# Side-chain substitutions in a minibinder against SecB

The starting design was a 65-residue minibinder against the preprotein translocase subunit SecB from Eubacterium callanderi. All structures and binding outcomes described here were computed rather than measured.

Target sequence: MKMKNISECFKMDYQVFLDDVKYKKNEIHQKESCDITMHCYDYLKSEVIEDEFIQLKFTRELVFEPIKLFELSVTIGANLFLVDEVKSEINLSKIDLAKELSSANSEILGNLVSRASLIISQLTATSFGNAPIITPPTMFRKEL

Starting design: EEEEEVEEYRANGLDVTGRYKRSKDPRKREVTVYWQMTFRLNPDSDDPDQYRLEEILDEEEEEEE

Predicted structure:
């Protein structure tokens, strides 16, 4: 098997950074039990910066209906540089890294998503009887 | 031109929608994945400022009432 995982083309010492957090806990005046739908939107964006590296950003946004419990989104980023062995062989502008990482087992994506999930759990932990909202530490993909 | 591919599938017991967008700029790409869950919001009888969220499993018409 000579097929390489695309994530192996990037240096492993990338830094993961918190890019943005939007959080507001709304007041709830509900007197009775009710059902709340939580919509989860995961966005994975990649951008090639100056032909030197790919900036990858993962955003998890939670939207609640009919009662808007929170206004909540978290964005985690990383700047990815090619390993020296492939720098002359790979054109960064030709890589759809967002698609490649979302379709395979990827430690890079997992690092971003798990940190977003952790932050969401911390932000929600004190709001409802100390029961945090635990979102999956993965971005779901179609199984082969 | 910009195109969008949409896929629907199941993952981890959930219905999931994936969207793949190709912008005009080849250096920018985006994938969006959507899913939802339902929770029950229960007021706390001992503290009116506290509520509990309980996950409701996606059971087809189980209690239904």
């Amino acid at each position: 098997m000579k097929m390489k995982n695309i994530s192996e083309c990037f240096k492993m010492d990338y830094q993961v950074f918190l890019d943005d957090v939007k959080y507001k806990k709304n007041e709830i005046h509900q007197k009775e039990s009710c059902d709340i739908t939580m919509h989860c939107y995961d966005y994975l964006k990649s951008e090639v910066i100056e032909d030197e590296f790919i900036q990858l950003k993962f955003t998890r946004e939670l939207v609640f209906e009919p009662i808007k419990l929170f206004e909540l989104s978290v964005t985690i980023g990383a700047n990815l540089f090619l390993v020296d062995e492939v720098k002359s062989e790979i054109n960064l502008s030709k890589i759809d890294l967002a698609k490649e990482l979302s379709s395979a087992n990827s430690e890079i994506l997992g690092n971003l998503v798990s940190r977003a999930s952790l932050i969401i759990s911390q932000l929600t932990a004190t709001s409802f009887g100390n029961a945090p909202i635990i979102t999956p530490p993965t971005m779901f993909r179609k199984e082969l | 031109e910009e195109e969008e591919e949409v896929e629907e599938y199941r993952a981890n017991g959930l219905d999931v929608t994936g969207r793949y967008k190709r912008s005009k700029d080849p250096r920018k790409r985006e994938v969006t994945v959507y899913w939802q869950m339902t929770f029950r919001l229960n007021p706390d009888s001992d503290d009116p400022d506290q509520y509990r969220l309980e996950e409701i499993l996606d059971e087809e018409e189980e209690e239904e009432e």

The binder's third strand lay alongside a target strand, with backbone hydrogen bonds running from target Cys34 to Val48. Side chains along a strand alternate between faces. On one face, binder Val31 and Val33 met target Met139, and binder Trp35 reached target Pro136 and Phe140. On the other, binder Thr32 and Tyr34 lay against target Tyr43 and Tyr41, respectively.

Away from this pairing, binder Tyr9, Ala11, Asn12, Leu14 and Val16 gathered around target Phe140, while binder Tyr51 and Leu53, on the fourth strand, touched target Phe128. Each step was compared with the reference, meaning the best design so far.

Step 1. Tyrosine 9 to histidine, glutamate 30 to serine, valine 31 to phenylalanine and tryptophan 35 to tyrosine were evaluated, and the result was predicted to bind about as tightly as the reference. Binder His9 lost target Phe140 but stayed against target Arg141 and Lys142, while binder Tyr35 still reached target Pro136 and Phe140. Other rings therefore seemed tolerable here, although gains and losses may have cancelled. The starting design remained the reference.

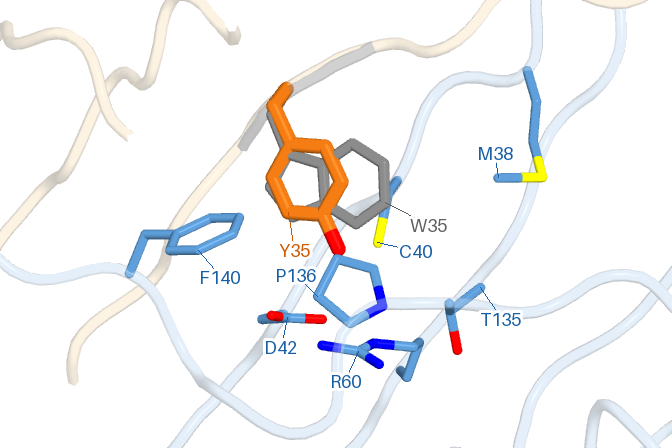
Tryptophan 35 (gray) to tyrosine (orange), with target residues including Met38, Pro136 and Phe140 in blue. In every panel, a dashed line is a polar contact in that particular model; some don't hold up in repeat predictions, and the text doesn't count them.

Step 2. When introduced together, alanine 11 to valine, valine 16 to leucine, arginine 27 to glutamine and tyrosine 51 to phenylalanine greatly impaired predicted binding. Binder positions 11 and 16 slipped off target Phe140, and binder Gln27 lost the backbone bond to target Val48. Binder Phe51 kept its packing but no longer hydrogen-bonded to target Gln30 or Gly129. Modest substitutions had apparently loosened both ends of the interface.

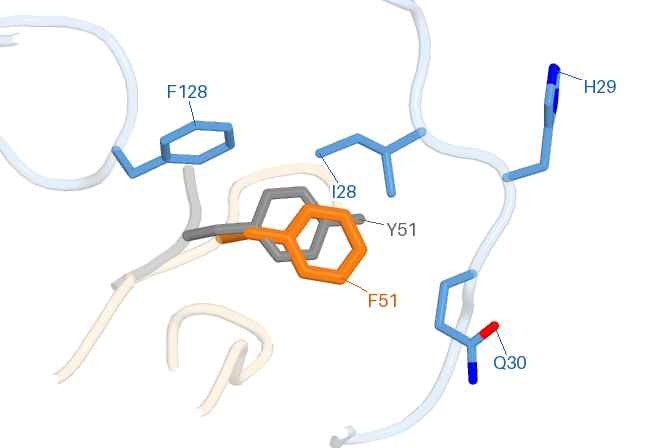
Tyrosine 51 to phenylalanine, beside target Ile28, Gln30 and Phe128.

Step 3. The binder with tyrosine 9 to glycine, glutamate 30 to alanine, valine 31 to isoleucine and proline 43 to asparagine was expected to bind less avidly than the reference. Glycine offered no side chain to replace the ring against target Phe140, Arg141 and Lys142. That loss may have outweighed a new hydrogen bond from binder Asn43 to the backbone of target Lys31.

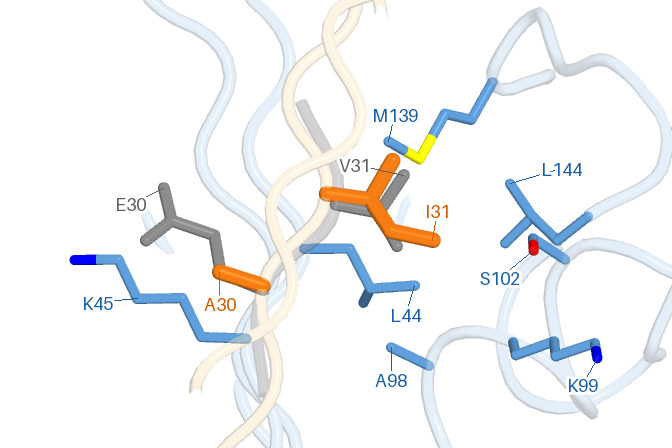
Valine 31 to isoleucine and glutamate 30 to alanine, near target Lys45, Ala98 and Met139.

Step 4. After tyrosine 9 to asparagine, lysine 28 to glutamate, glutamate 30 to proline and tryptophan 35 to lysine, modelled binding moved sharply downward. The binder could not be placed reliably, so any explanation rests on general chemistry. Proline can distort a strand, and lysine would bring a charge into the largely nonpolar site that binder Trp35 had filled.

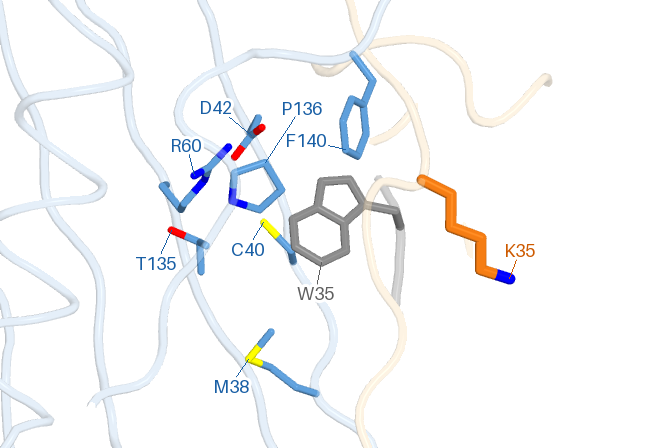
Tryptophan 35 to lysine, laid onto the reference pose near target Met38, Cys40, Pro136 and Phe140.

Step 5. Carrying arginine 29 to lysine, methionine 37 to glutamate and arginine 40 to tyrosine, the modelled complex appeared far less stable than the reference. The binder lost its salt bridges to target Asp96 and Asp35, although the former had also vanished in step 1 without net cost. Binder Glu37 kept its backbone bond, but its charge may have been unwelcome beside nonpolar target Met38.

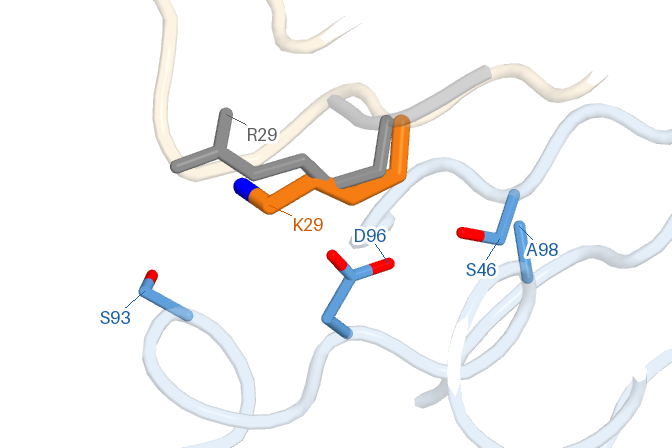
Arginine 29 to lysine, near target Ser46 and Asp96.

Step 6. The variant with tryptophan 35 to leucine, glutamine 36 to methionine, methionine 37 to valine and tyrosine 51 to isoleucine was predicted to lose much of its affinity. No trustworthy arrangement of the complex emerged. Removing the broad rings that had rested on target Phe140 and Phe128 was a plausible cause, but no substitution could be singled out.

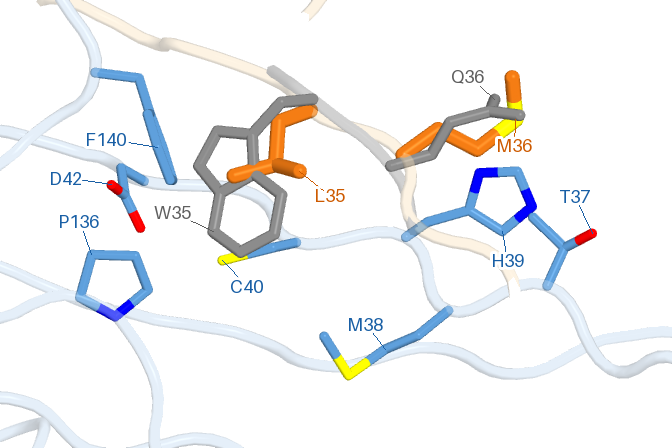
Tryptophan 35 to leucine and glutamine 36 to methionine, with target Thr37, Met38 and Phe140.

Step 7. Valine 16 to tryptophan, arginine 27 to isoleucine and valine 33 to tyrosine were evaluated, and the result was a far looser predicted binder. Binder Tyr33 reached target Phe140 and Arg141, while binder Tyr9 lost both, suggesting that the rings competed for space. Neither binder Trp16 nor Ile27 held a lasting contact, and the backbone bond to target Val48 disappeared.

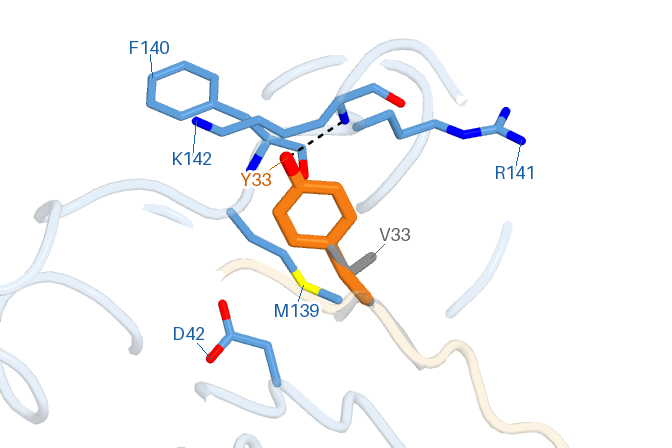
Valine 33 to tyrosine, beside target Met139, Phe140 and Arg141.

Step 8. Introducing arginine 29 to asparagine, tyrosine 34 to asparagine, methionine 37 to glutamine and tyrosine 51 to leucine severely impaired computed binding. Neutral binder Asn29 could not form the salt bridge to target Asp96, binder Asn34 lost target His39, and binder Leu51 lost the hydrogen bonds to target Gln30 and Gly129. These scattered losses probably added up.

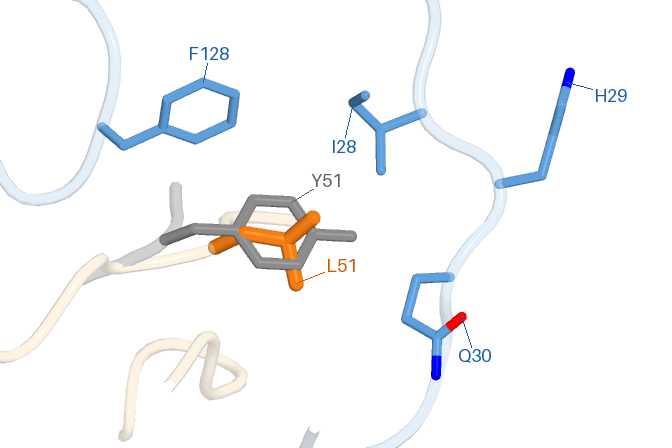
Tyrosine 51 to leucine, with target Ile28, Gln30 and Phe128.

Step 9. The binder with valine 31 to methionine, threonine 32 to valine, valine 33 to lysine and threonine 38 to isoleucine was expected to bind far less avidly. Backbone pairing survived, but binder Met31 lost the target helix at Ala98 and Lys99. Binder Lys33 lay against nonpolar target Met139 and Phe140, where shielding its charge from water may have been costly.

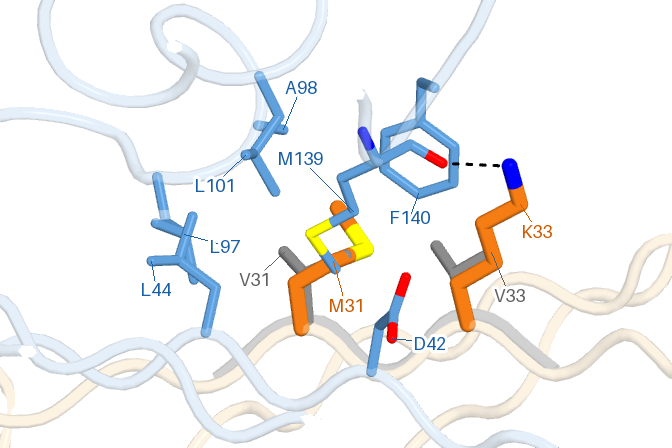
Valine 31 to methionine and valine 33 to lysine, near target Ala98, Met139 and Phe140.

Step 10. After valine 16 to lysine, tyrosine 34 to threonine and phenylalanine 39 to lysine, modelled binding fell steeply. The binder's position was too uncertain for contacts to be read. The lysines replaced hydrophobic side chains that had covered target Phe140 and Met38, surfaces that probably offered a charge little compensation for leaving water.

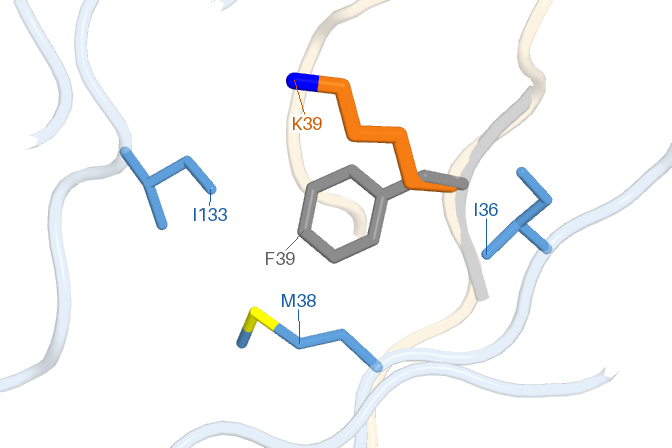
Phenylalanine 39 to lysine, with target Ile36, Met38 and Ile133.

Step 11. Carrying tyrosine 9 to phenylalanine, tyrosine 34 to histidine, threonine 38 to arginine and phenylalanine 39 to tyrosine, the modelled complex appeared more stable than the reference. Binder Thr38 had only grazed the target, whereas the longer, positive Arg38 formed a salt bridge with target Asp35. The exchanged rings kept their packing, and binder His34 preserved the hydrogen bond to target His39. Binder Glu5 also paired with target Lys99. Added charge pairing with the rings still seated plausibly helped, though no substitution was isolated. All four were carried forward in the new reference.

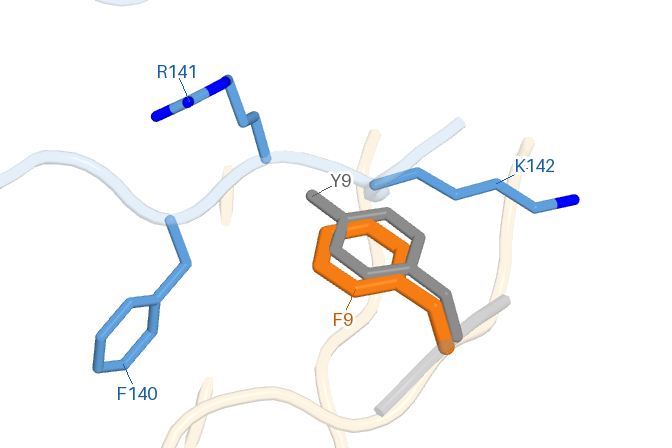
Tyrosine 9 to phenylalanine, beside target Phe140, Arg141 and Lys142.

Step 12. The variant with glutamate 5 to arginine, glutamate 30 to serine and leucine 53 to phenylalanine was predicted to lose a great deal of affinity. Reversing the charge at binder position 5 removed the salt bridge to target Lys99. Binder Phe53 gained contacts locally, but binder Phe9, Ala11 and Asn12 all left target Phe140, which may have mattered more.

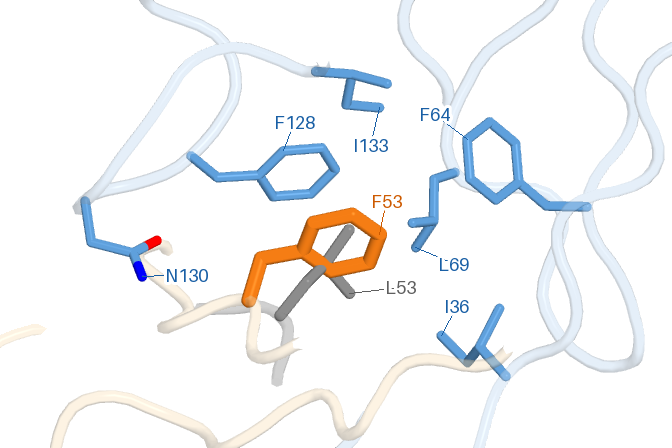
Leucine 53 to phenylalanine, among target Leu69, Phe128 and Ile133.

Step 13. Leucine 14 to isoleucine, glutamine 36 to isoleucine, arginine 40 to lysine and isoleucine 56 to threonine were evaluated, giving a much looser predicted binder. Nonpolar binder Ile36 could not keep the hydrogen bond to target His39. Target Asp35 lost its salt bridges to binder positions 38 and 40, and binder Leu41 lost its backbone bond to target Cys34, suggesting that this end of the pairing had frayed.

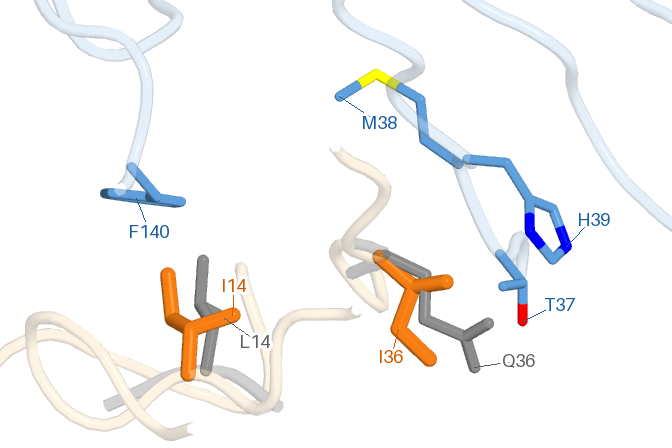
Glutamine 36 to isoleucine and leucine 14 to isoleucine, with target Thr37, His39 and Phe140.

Step 14. When introduced together, phenylalanine 9 to threonine, threonine 32 to phenylalanine, methionine 37 to glutamine and tyrosine 39 to alanine strongly impaired predicted binding. Binder Thr9 no longer held the target loop around Phe140, and binder Ala39 fell short of target Met38. Binder Phe32 added packing against target Tyr41, apparently too little to offset the other changes.

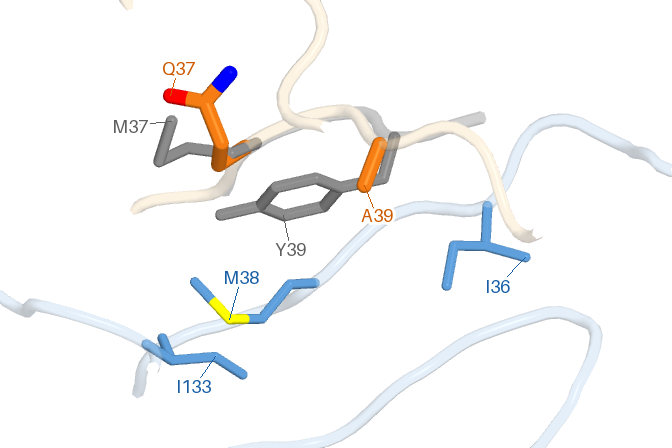
Tyrosine 39 to alanine and methionine 37 to glutamine, near target Ile36, Met38 and Ile133.

Step 15. The binder with phenylalanine 9 to tyrosine, tyrosine 20 to proline, arginine 52 to lysine and leucine 53 to histidine was expected to bind much less avidly. It found no dependable placement. Binder Tyr9 had been accommodated earlier, so likelier causes were proline within the second strand or polar histidine facing target Leu69 and Phe128.

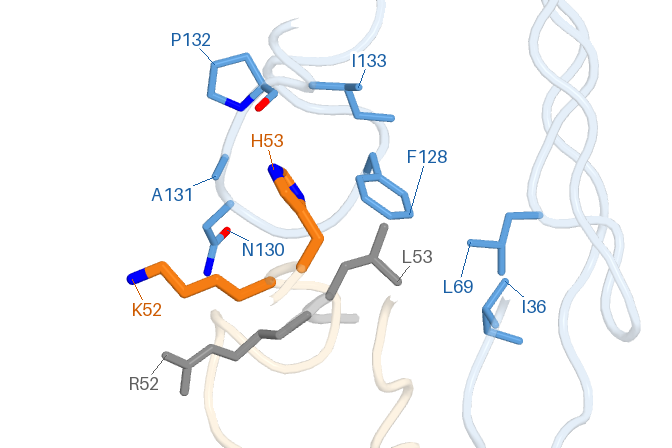
Leucine 53 to histidine and arginine 52 to lysine, with target Leu69, Phe128 and Asn130.

Step 16. After glutamate 5 to aspartate, asparagine 12 to aspartate and tyrosine 20 to phenylalanine, modelled binding moved downward. Binder positions 5 and 20 both lost contact with target Lys99. Aspartate has glutamate's charge but is a carbon shorter, so reach may have been limiting. Binder Asp12 still touched target Phe140, now setting a charge against that ring.

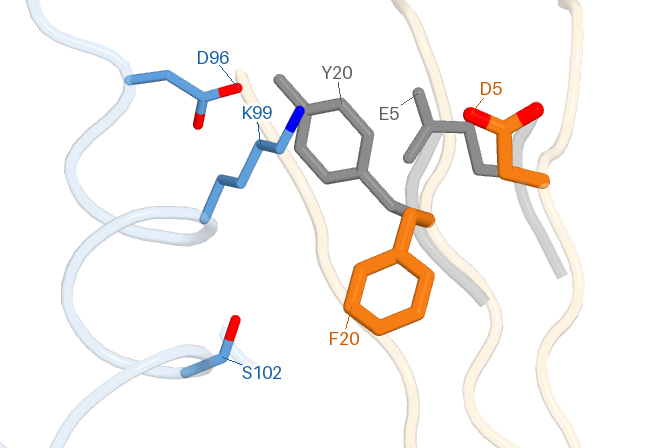
Tyrosine 20 to phenylalanine and glutamate 5 to aspartate, near target Asp96, Lys99 and Ser102.

Step 17. Carrying lysine 28 to isoleucine, methionine 37 to leucine and asparagine 42 to serine, the modelled complex appeared more stable than the reference. Binder Ile28 rested against target Lys45 as well as Glu47, while binder Leu37 and Ser42 kept their predecessors' hydrogen bonds. Isoleucine suits strands, and it removed a positive charge near target Lys45; either could have helped. Binder Tyr51 also left target Phe128 and bonded to the backbone of target Ile28 and Gln30. Credit could not be divided, and all three substitutions entered the new reference.

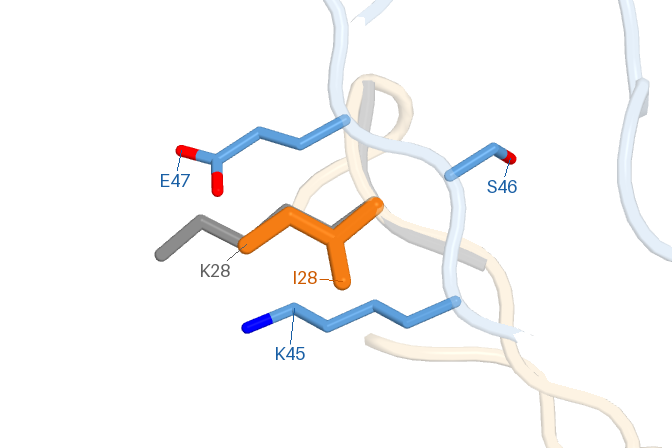
Lysine 28 to isoleucine, beside target Lys45, Ser46 and Glu47.

Step 18. The variant with glutamate 30 to aspartate, histidine 34 to phenylalanine and leucine 37 to threonine was predicted to suffer a large loss of affinity. Binder Phe34, whose ring has no polar group, stayed against target Tyr41 but lost target His39 altogether. Binder Thr37 kept its backbone bond, so its contacts did not reveal whether it contributed.

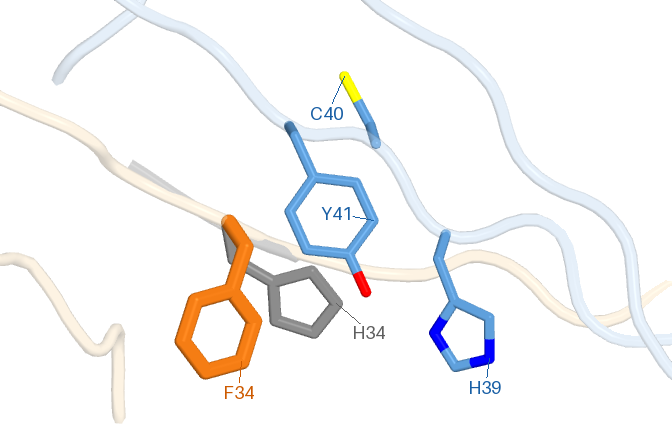
Histidine 34 to phenylalanine, with target His39, Cys40 and Tyr41.

Step 19. Phenylalanine 9 to lysine, arginine 27 to tyrosine and leucine 37 to proline were evaluated, and the result was a far looser predicted binder. Binder Lys9 paired with target Glu143, and binder Tyr27 hydrogen-bonded to target Asp51, but binder positions 9, 12 and 14 all left target Phe140. The new polar contacts probably could not replace that packing, and proline may have strained the strand.

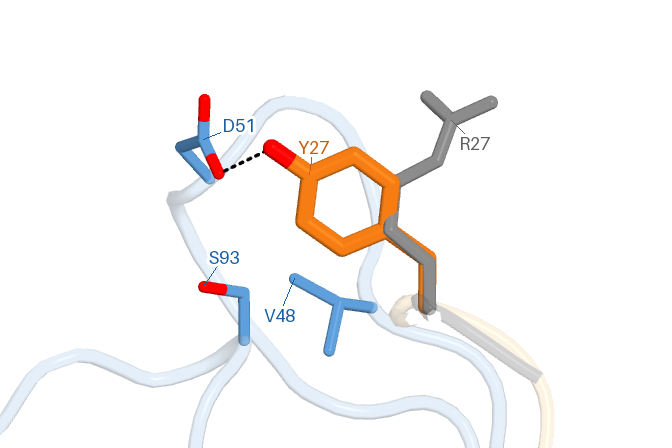
Arginine 27 to tyrosine, near target Val48, Asp51 and Ser93.

The best design was the one from step 17, which was predicted to bind better than the start, with a confidently modelled interface. It carried binder Phe9, His34, Arg38 and Tyr39 from step 11, together with Ile28, Leu37 and Ser42.

Final design: EEEEEVEEFRANGLDVTGRYKRSKDPRIREVTVHWQLRYRLSPDSDDPDQYRLEEILDEEEEEEE

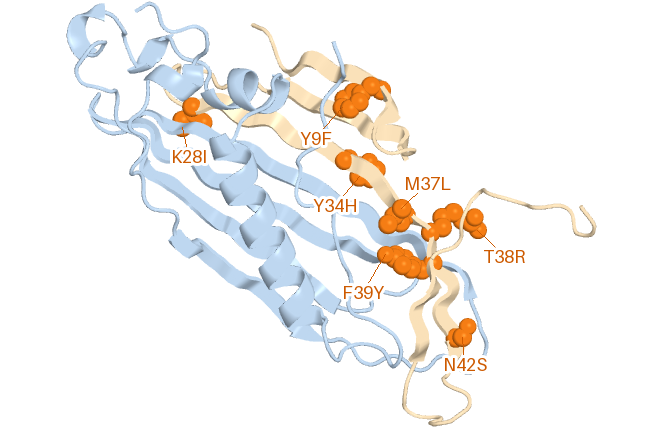
The whole final complex, with the target pale blue, the binder pale orange and side chains that differ from the start as orange spheres.

Because substitutions always came in groups, the preferences of single positions are inferences. The predictions favored a long binder strand paired from target Cys34 to Val48, with valines at binder positions 31 and 33, aromatic rings at 35 and 39, and leucine or methionine at 37. They favored enclosing target Phe140 with a ring at binder position 9, supported by binder Ala11, Asn12, Leu14 and Val16. At the other end, they favored binder Tyr51 near target Gln30 and a nonpolar binder Leu53 against target Leu69 and Phe128.

Polar side chains were favored where they had partners: a hydrogen-bonding ring at binder position 34 and glutamine at 36 for target His39, binder Arg38 and Arg40 for target Asp35, binder Arg29 for target Asp96, and binder Glu5 for target Lys99. The predictions disfavored designs that put proline inside strands, set charges against nonpolar patches, stripped away the interface rings or crowded target Phe140, even when new contacts appeared elsewhere.